Interviewer: The target is the bacterial CRISPR-associated endoribonuclease Cas2: MFIVITYDVVEDDRRTRLSKMLCDFGRRVQKSVFECVLTEKQYLDLKARLDRQIDHEVDTIRYYHLCQRCVPAVEFTGTGTGPEDETDGVIIV

The starting minibinder is: SERRRAESFRRAVAYAEETGIEDEDRFITIFLDALVGMLQGREEEALREARRRMRPYGEAAFQEAKQLLREAVQ

Designer: Every structure and outcome here is a computed prediction, not a laboratory measurement.

Interviewer: The first round is p.Ala6Phe, in the binder's first helix, where alanine rests against the target's Phe2. What happens to binding?

Designer: It likely drops sharply, so the starting design remains the template, our best so far. The ring still contacts only Phe2, which suggests it finds no snug fit in this setting.

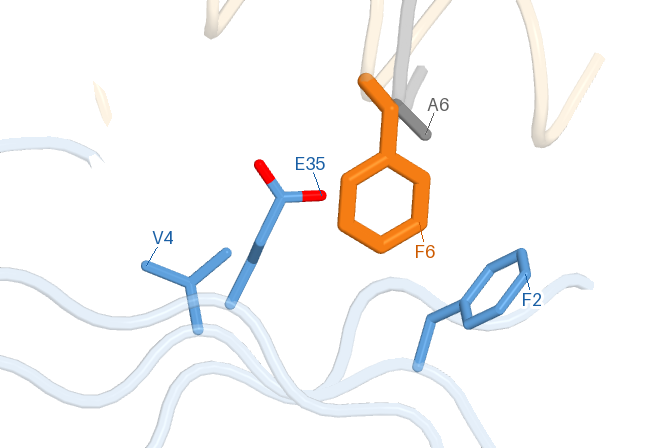
p.Ala6Phe beside target Phe2, Val4 and Glu35, with the old side chain gray, the new one orange and target residues blue. In every panel, a dashed line is a polar contact in that particular model; the text follows the consensus of the predictions, so the two can differ.

Interviewer: Next door, Arg5 hydrogen-bonds to the backbone of target Leu66 and Cys67. Is p.Arg5Tyr a poorer binder than the template?

Designer: Yes, far poorer in the prediction. Tyrosine lies against Leu66, Cys67 and Gln68 and bonds to Gln68, but the arginine's backbone bonds vanish, as does binder Glu2's hold on that loop. Arginine probably suits those backbone oxygens better.

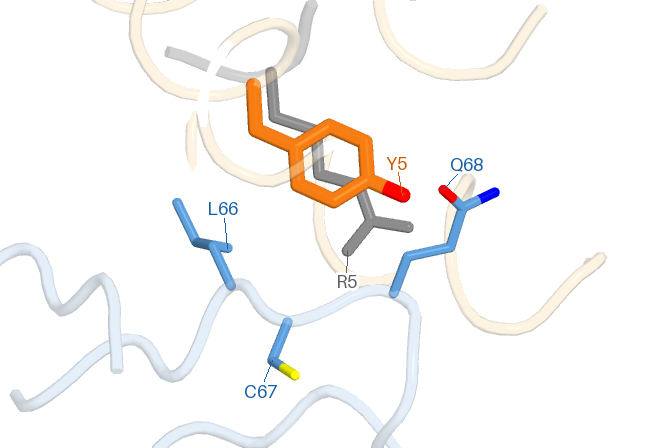
p.Arg5Tyr with target Leu66, Cys67 and Gln68.

Interviewer: Does p.Arg5Lys + p.Phe9Thr cost us anything? It alters that same arginine, plus a ring sitting on target Val4 and Val29.

Designer: Yes, a great deal of predicted binding, and no reliable bound arrangement emerges. Lysine offers fewer hydrogen bonds and threonine less nonpolar surface, but I can't apportion the blame.

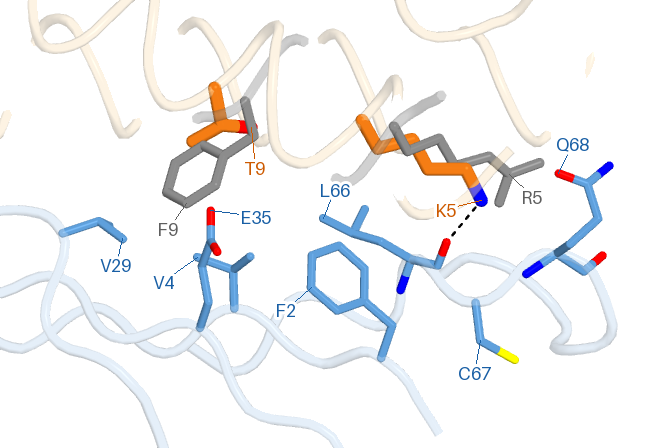
p.Arg5Lys + p.Phe9Thr with target Phe2, Val4, Val29, Glu35 and Leu66 through Gln68.

Interviewer: Back to the alanine against target Phe2. What happens with p.Ala6Arg?

Designer: Binding likely stays put, and the template keeps alanine. Arginine touches Phe2 too, with no salt bridge to nearby target Glu35. Its flexibility may let it fit without adding anything.

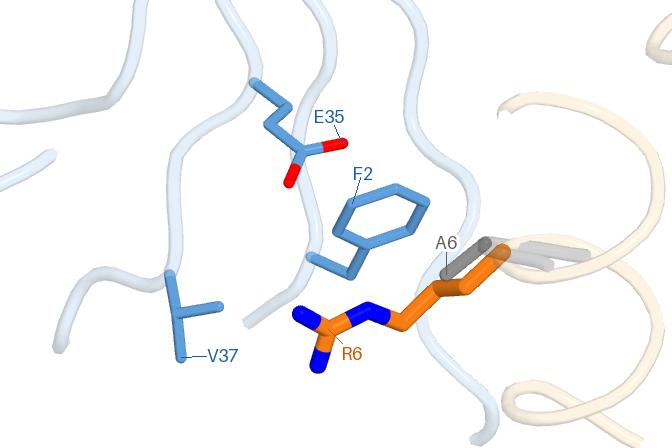
p.Ala6Arg with target Phe2, Glu35 and Val37.

Interviewer: In the second helix, Asp33 forms a salt bridge with target Arg62 and a hydrogen bond with Tyr64. Gln40 bonds to the target's Pro72 backbone and touches Pro72 and Val93. Is p.Asp33Leu + p.Gln40Arg a poorer binder?

Designer: Yes, it is predicted to be much poorer. The binder shifts, Arg40 bonds to the backbone of target Cys67 and Cys70, and Leu33 merely leans on Tyr64. Losing aspartate's polar pairing is a plausible cause, though neither swap is isolated.

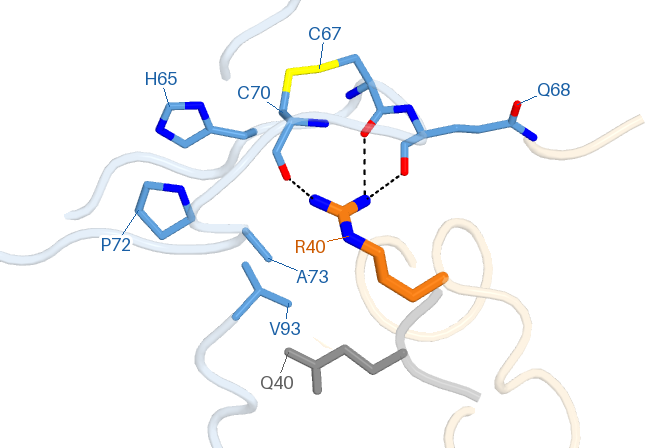
p.Gln40Arg with target His65, Cys67, Gln68, Cys70, Pro72, Ala73 and Val93.

Interviewer: Earlier in that helix, Asp25 only grazes target Gln30 through Val33. Does p.Asp25His cost us anything?

Designer: No, it gains predicted binding and becomes the template. Histidine hydrogen-bonds to the backbone of target Tyr7 and rests on Ser32. A longer, ring-shaped polar side chain seems to reach what aspartate cannot.

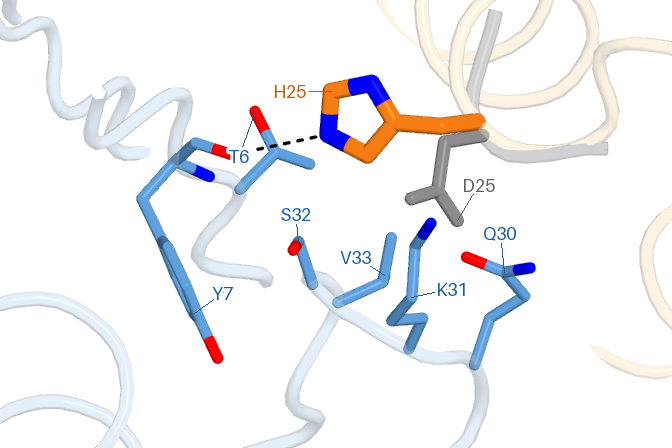
p.Asp25His with target Thr6, Tyr7 and Gln30 through Val33.

Interviewer: Binder Glu2 lies against target Phe2 and Cys67 and bonds to the Gln68 backbone. What happens with p.Glu2Ser?

Designer: Binding likely goes down. Serine hardly reaches Phe2, and binder Gln40 loses its packing against target Pro72. Serine is probably too short to span this end of the site.

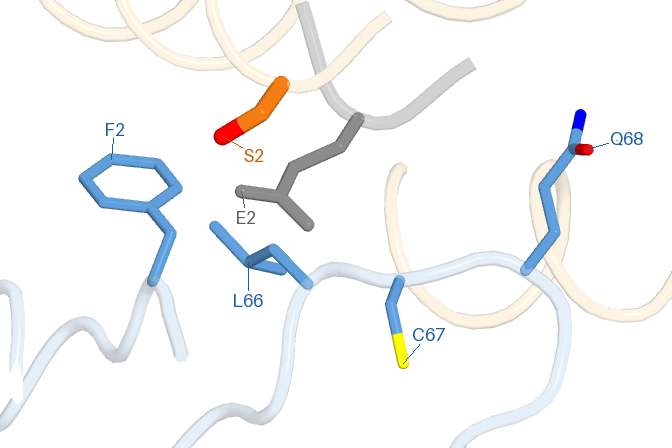
p.Glu2Ser with target Phe2, Leu66, Cys67 and Gln68.

Interviewer: Thr29, in the second helix, sits against target Arg62. Is p.Thr29Ser a poorer binder?

Designer: Yes, poorer by prediction. Serine loses that contact and just brushes target Thr6 and Tyr64. It keeps the hydroxyl but lacks the methyl, so nonpolar bulk seems to matter here.

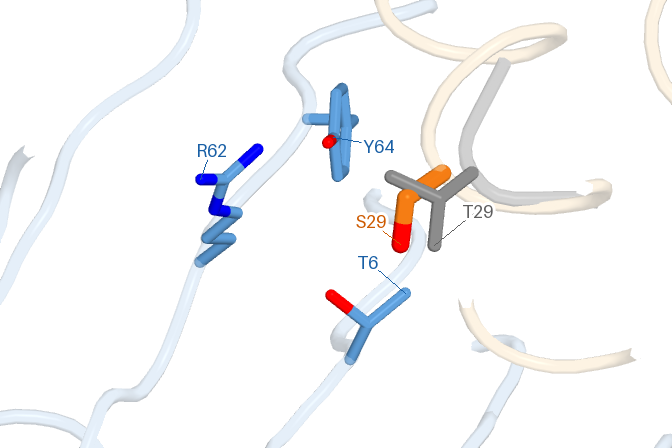
p.Thr29Ser with target Thr6, Arg62 and Tyr64.

Interviewer: Arg10, in the first helix, lies against target Glu35 and forms a salt bridge with it, though the target's positive Arg27 is close. Does p.Arg10Tyr cost us anything?

Designer: Yes, predicted binding falls steeply. Tyrosine still touches Glu35 and hydrogen-bonds to it, while binder Phe9 loses contact with it. The charge pair apparently outweighs any repulsion from Arg27.

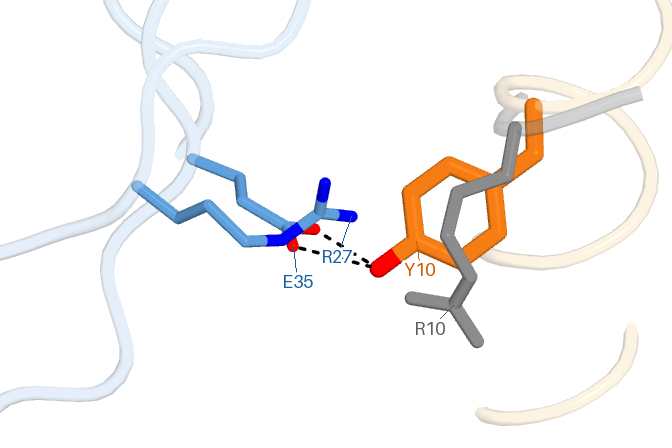
p.Arg10Tyr with target Arg27 and Glu35.

Interviewer: What happens with p.Ala6Phe + p.Thr29Ile? The alanine touches target Phe2, and the threonine touches Arg62.

Designer: Binding likely goes up, and both swaps join the template. Phe6 now nestles among target Phe2, Ile3, Val4, Glu35, Val37 and Leu66, while Ile29 meets Arg62 and Glu84. The binder's backbone-directed bonds from Glu2 to Gln68 and from Arg5 to Cys67 disappear.

Interviewer: Yet that phenylalanine fared badly alone.

Designer: It did, without His25 or Ile29. They may help seat the binder so that the ring fits this largely nonpolar patch, but neither new swap can claim the gain alone.

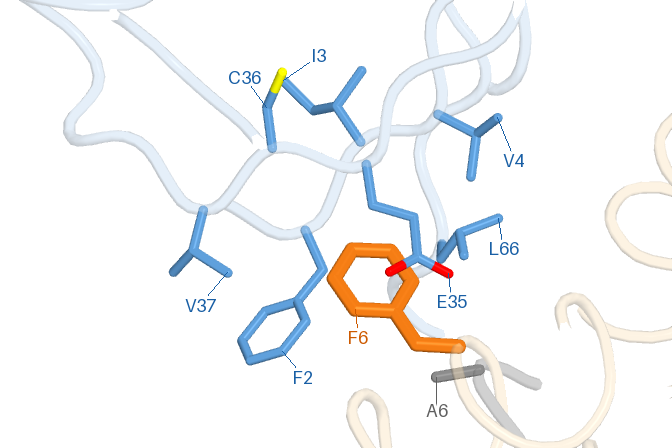
p.Ala6Phe with target Phe2, Ile3, Val4, Glu35, Cys36, Val37 and Leu66.

Interviewer: Arg5 now rests on target Leu66 and bonds to its backbone. Is p.Arg5Gln a poorer binder?

Designer: Yes, it is expected to be poorer. Glutamine keeps the packing without the bond, and binder Leu39 loses its backbone bond to target Arg69. Again, arginine's long reach and hydrogen-bond donors seem to count.

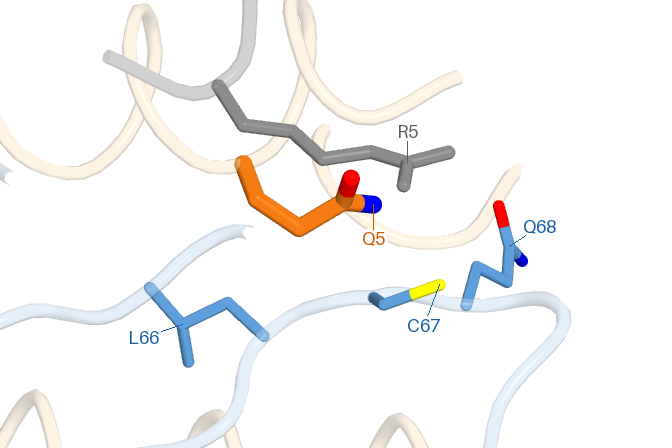
p.Arg5Gln with target Leu66, Cys67 and Gln68.

Interviewer: Leu35, in the second helix, scarcely meets target Leu66 in this template. Does p.Leu35Phe cost us anything?

Designer: Yes, predicted binding declines. The ring does reach Leu66, but binder Glu2 leaves target Cys67 and binder Val13 leaves target Val29. The extra bulk may nudge the first helix out of place.

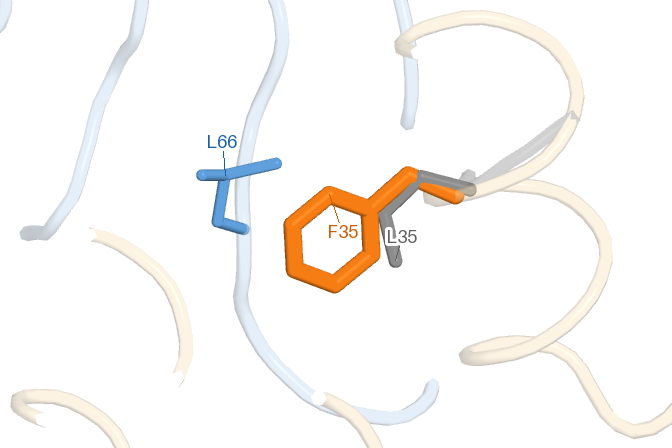
p.Leu35Phe with target Leu66.

Interviewer: What happens with p.Arg5Leu + p.Ile29Val? Arg5 holds the target's Leu66 backbone, and Ile29 lies against Arg62 and Glu84.

Designer: Binding likely weakens. Leucine touches Leu66 but its side chain cannot hydrogen-bond, and valine only skims target Thr6, Arg62 and Tyr64. Either could be responsible, since both echo earlier losses at these positions.

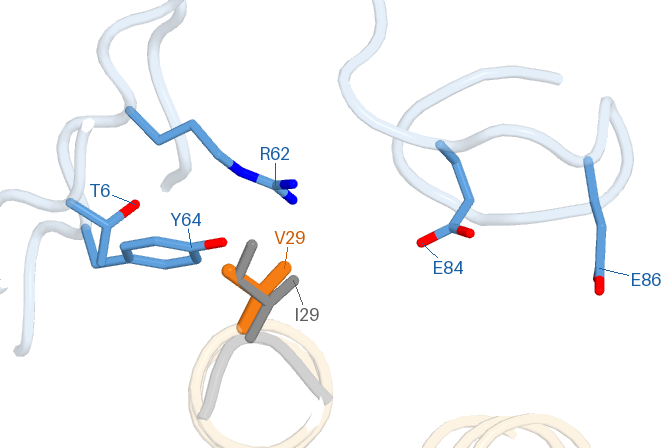
p.Ile29Val with target Thr6, Arg62, Tyr64, Glu84 and Glu86.

Interviewer: Phe9, in the first helix, now covers target Val4, Val29 and Val33. Is p.Phe9Leu a poorer binder?

Designer: No, it is predicted to be better, and it becomes the template. Leucine keeps only Val4, while binder Asp33 regains its salt bridge with target Arg62. A smaller nonpolar residue may let the helices settle beside the bulky Phe6, though its own contacts don't explain the gain.

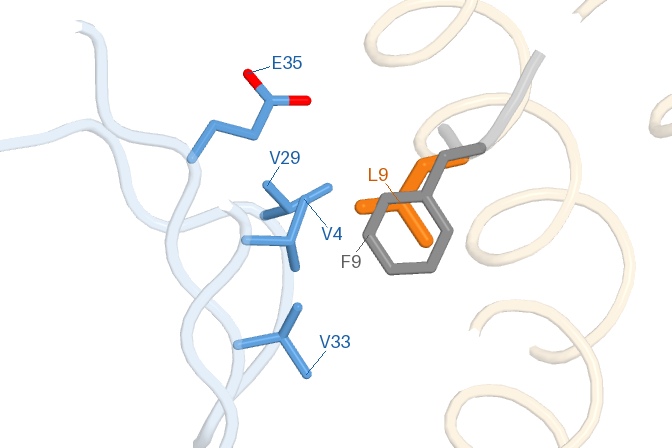
p.Phe9Leu with target Val4, Val29, Val33 and Glu35.

Interviewer: Glu49, in the third helix, has no consistent contact with the target. Does p.Glu49Met cost us anything?

Designer: Yes, some predicted binding is lost. Methionine finds no lasting partner either, yet binder Leu39 loses its backbone bonds to target Gln68 and Arg69, and Gln40 comes off Arg69. The effect looks indirect, and its cause is unclear.

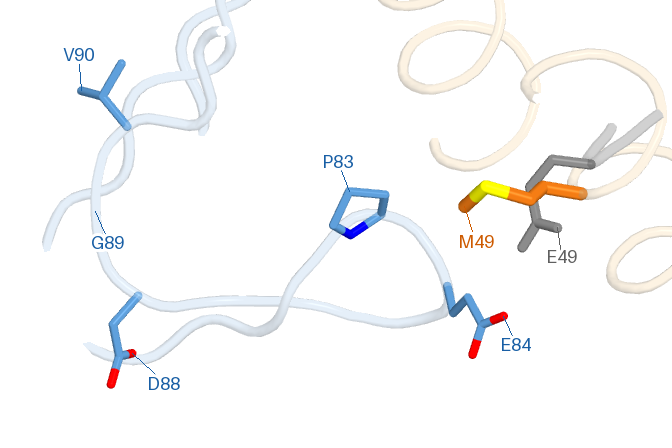
p.Glu49Met with target Pro83, Glu84, Asp88, Gly89 and Val90.

Interviewer: What happens with p.Asp33Met + p.Gly41Trp? Asp33 pairs with target Arg62 and Tyr64, and Gly41, in the loop after the second helix, grazes target Arg69.

Designer: Binding likely plummets, and the binder can't be placed with confidence. Methionine cannot form the salt bridge, and tryptophan may strain a turn suited to glycine. Either might be enough.

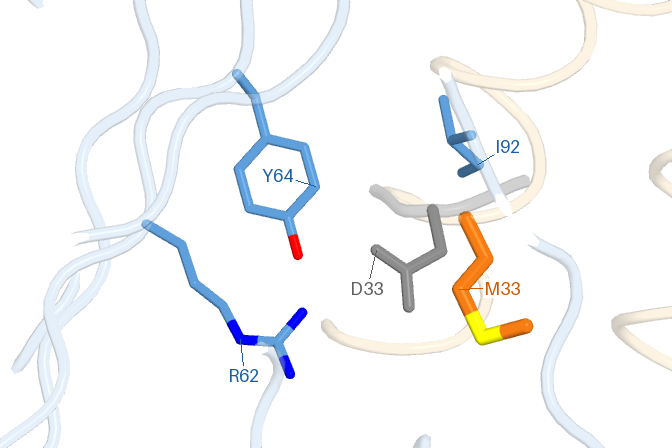
p.Asp33Met, laid onto the earlier design's pose, with target Arg62, Tyr64 and Ile92.

Interviewer: His25 now only lightly touches the target around Tyr7 and Ser32, while Val36 sits on target Tyr64 and Val74. Is p.His25Phe + p.Val36Pro a poorer binder?

Designer: Yes, far poorer by prediction, with no dependable model of the complex. Proline probably disrupts the second helix, and phenylalanine lacks histidine's polar groups, but their effects can't be separated.

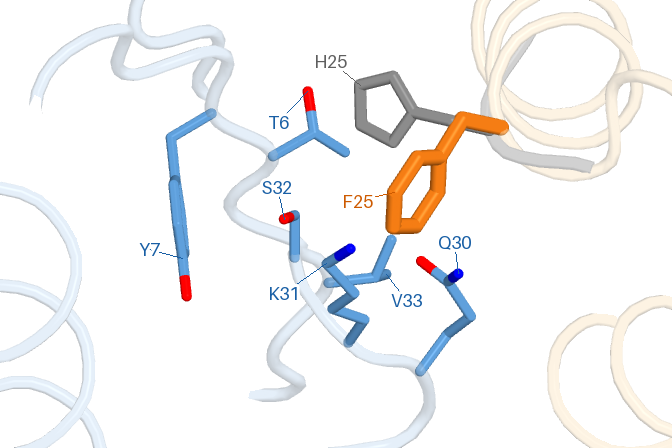
p.His25Phe, laid onto the earlier design's pose, with target Thr6, Tyr7 and Gln30 through Val33.

Interviewer: Phe6 sits among target Phe2, Val4, Glu35, Val37 and Leu66. Does p.Phe6Arg cost us anything?

Designer: Yes, the predicted loss is large. Arginine retains only Phe2 and Glu35, and binder Arg10 loses its packing on target Val29 and Glu35. Arginine could match alanine earlier, but it apparently cannot replace a ring that fills the nonpolar patch.

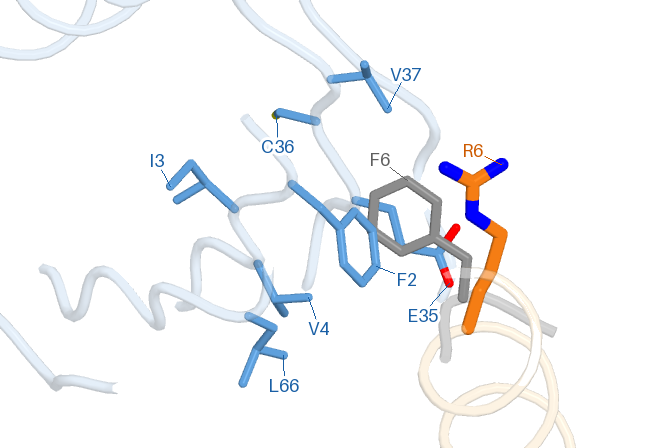
p.Phe6Arg with target Phe2, Ile3, Val4, Glu35, Cys36, Val37 and Leu66.

Interviewer: Which design comes out best overall?

Designer: The one carrying p.Ala6Phe + p.Phe9Leu + p.Asp25His + p.Thr29Ile. It is predicted to bind far better than the start, with a confidently modelled interface. Its sequence is: SERRRFESLRRAVAYAEETGIEDEHRFIIIFLDALVGMLQGREEEALREARRRMRPYGEAAFQEAKQLLREAVQ

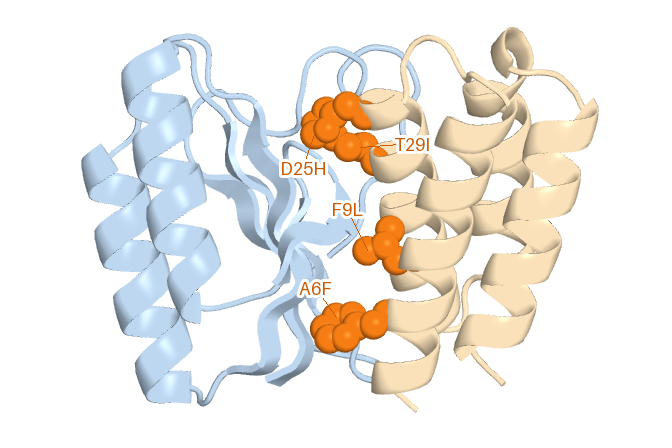
The whole final complex, with the target pale blue, the binder pale orange and side chains that differ from the start as orange spheres.

Interviewer: So what does this target want from a binder?

Designer: The predictions favor two helices laying well-fitted nonpolar side chains across its strands. On the first, Phe6 fills the patch around target Phe2, Val4, Val37 and Leu66, with a smaller Leu9 alongside, although that ring pays off only with His25 and Ile29 present. On the second, binder Ile28 meets target Val33, Ile29 meets Arg62, Leu32 meets Val4 and Tyr64, and Val36 meets Tyr64 and Val74.

Around that core, they favor long or polar side chains: binder Glu2 reaching target Phe2 and Cys67, Arg5 bonding to the Leu66 backbone, Arg10 pairing with Glu35, and His25 near Tyr7 and Ser32. Binder Asp33 pairs with target Arg62 and Tyr64, and looks worth keeping, though it is only ever replaced alongside another swap. Binder Leu39 and Gln40 hold the target's loop around Arg69.

They disfavor replacing either of those arginines, shortening binder positions 2 or 29, putting a ring at 35 and, probably, placing proline within the second helix. Even Glu49, with no steady contact, is better left alone than changed to methionine.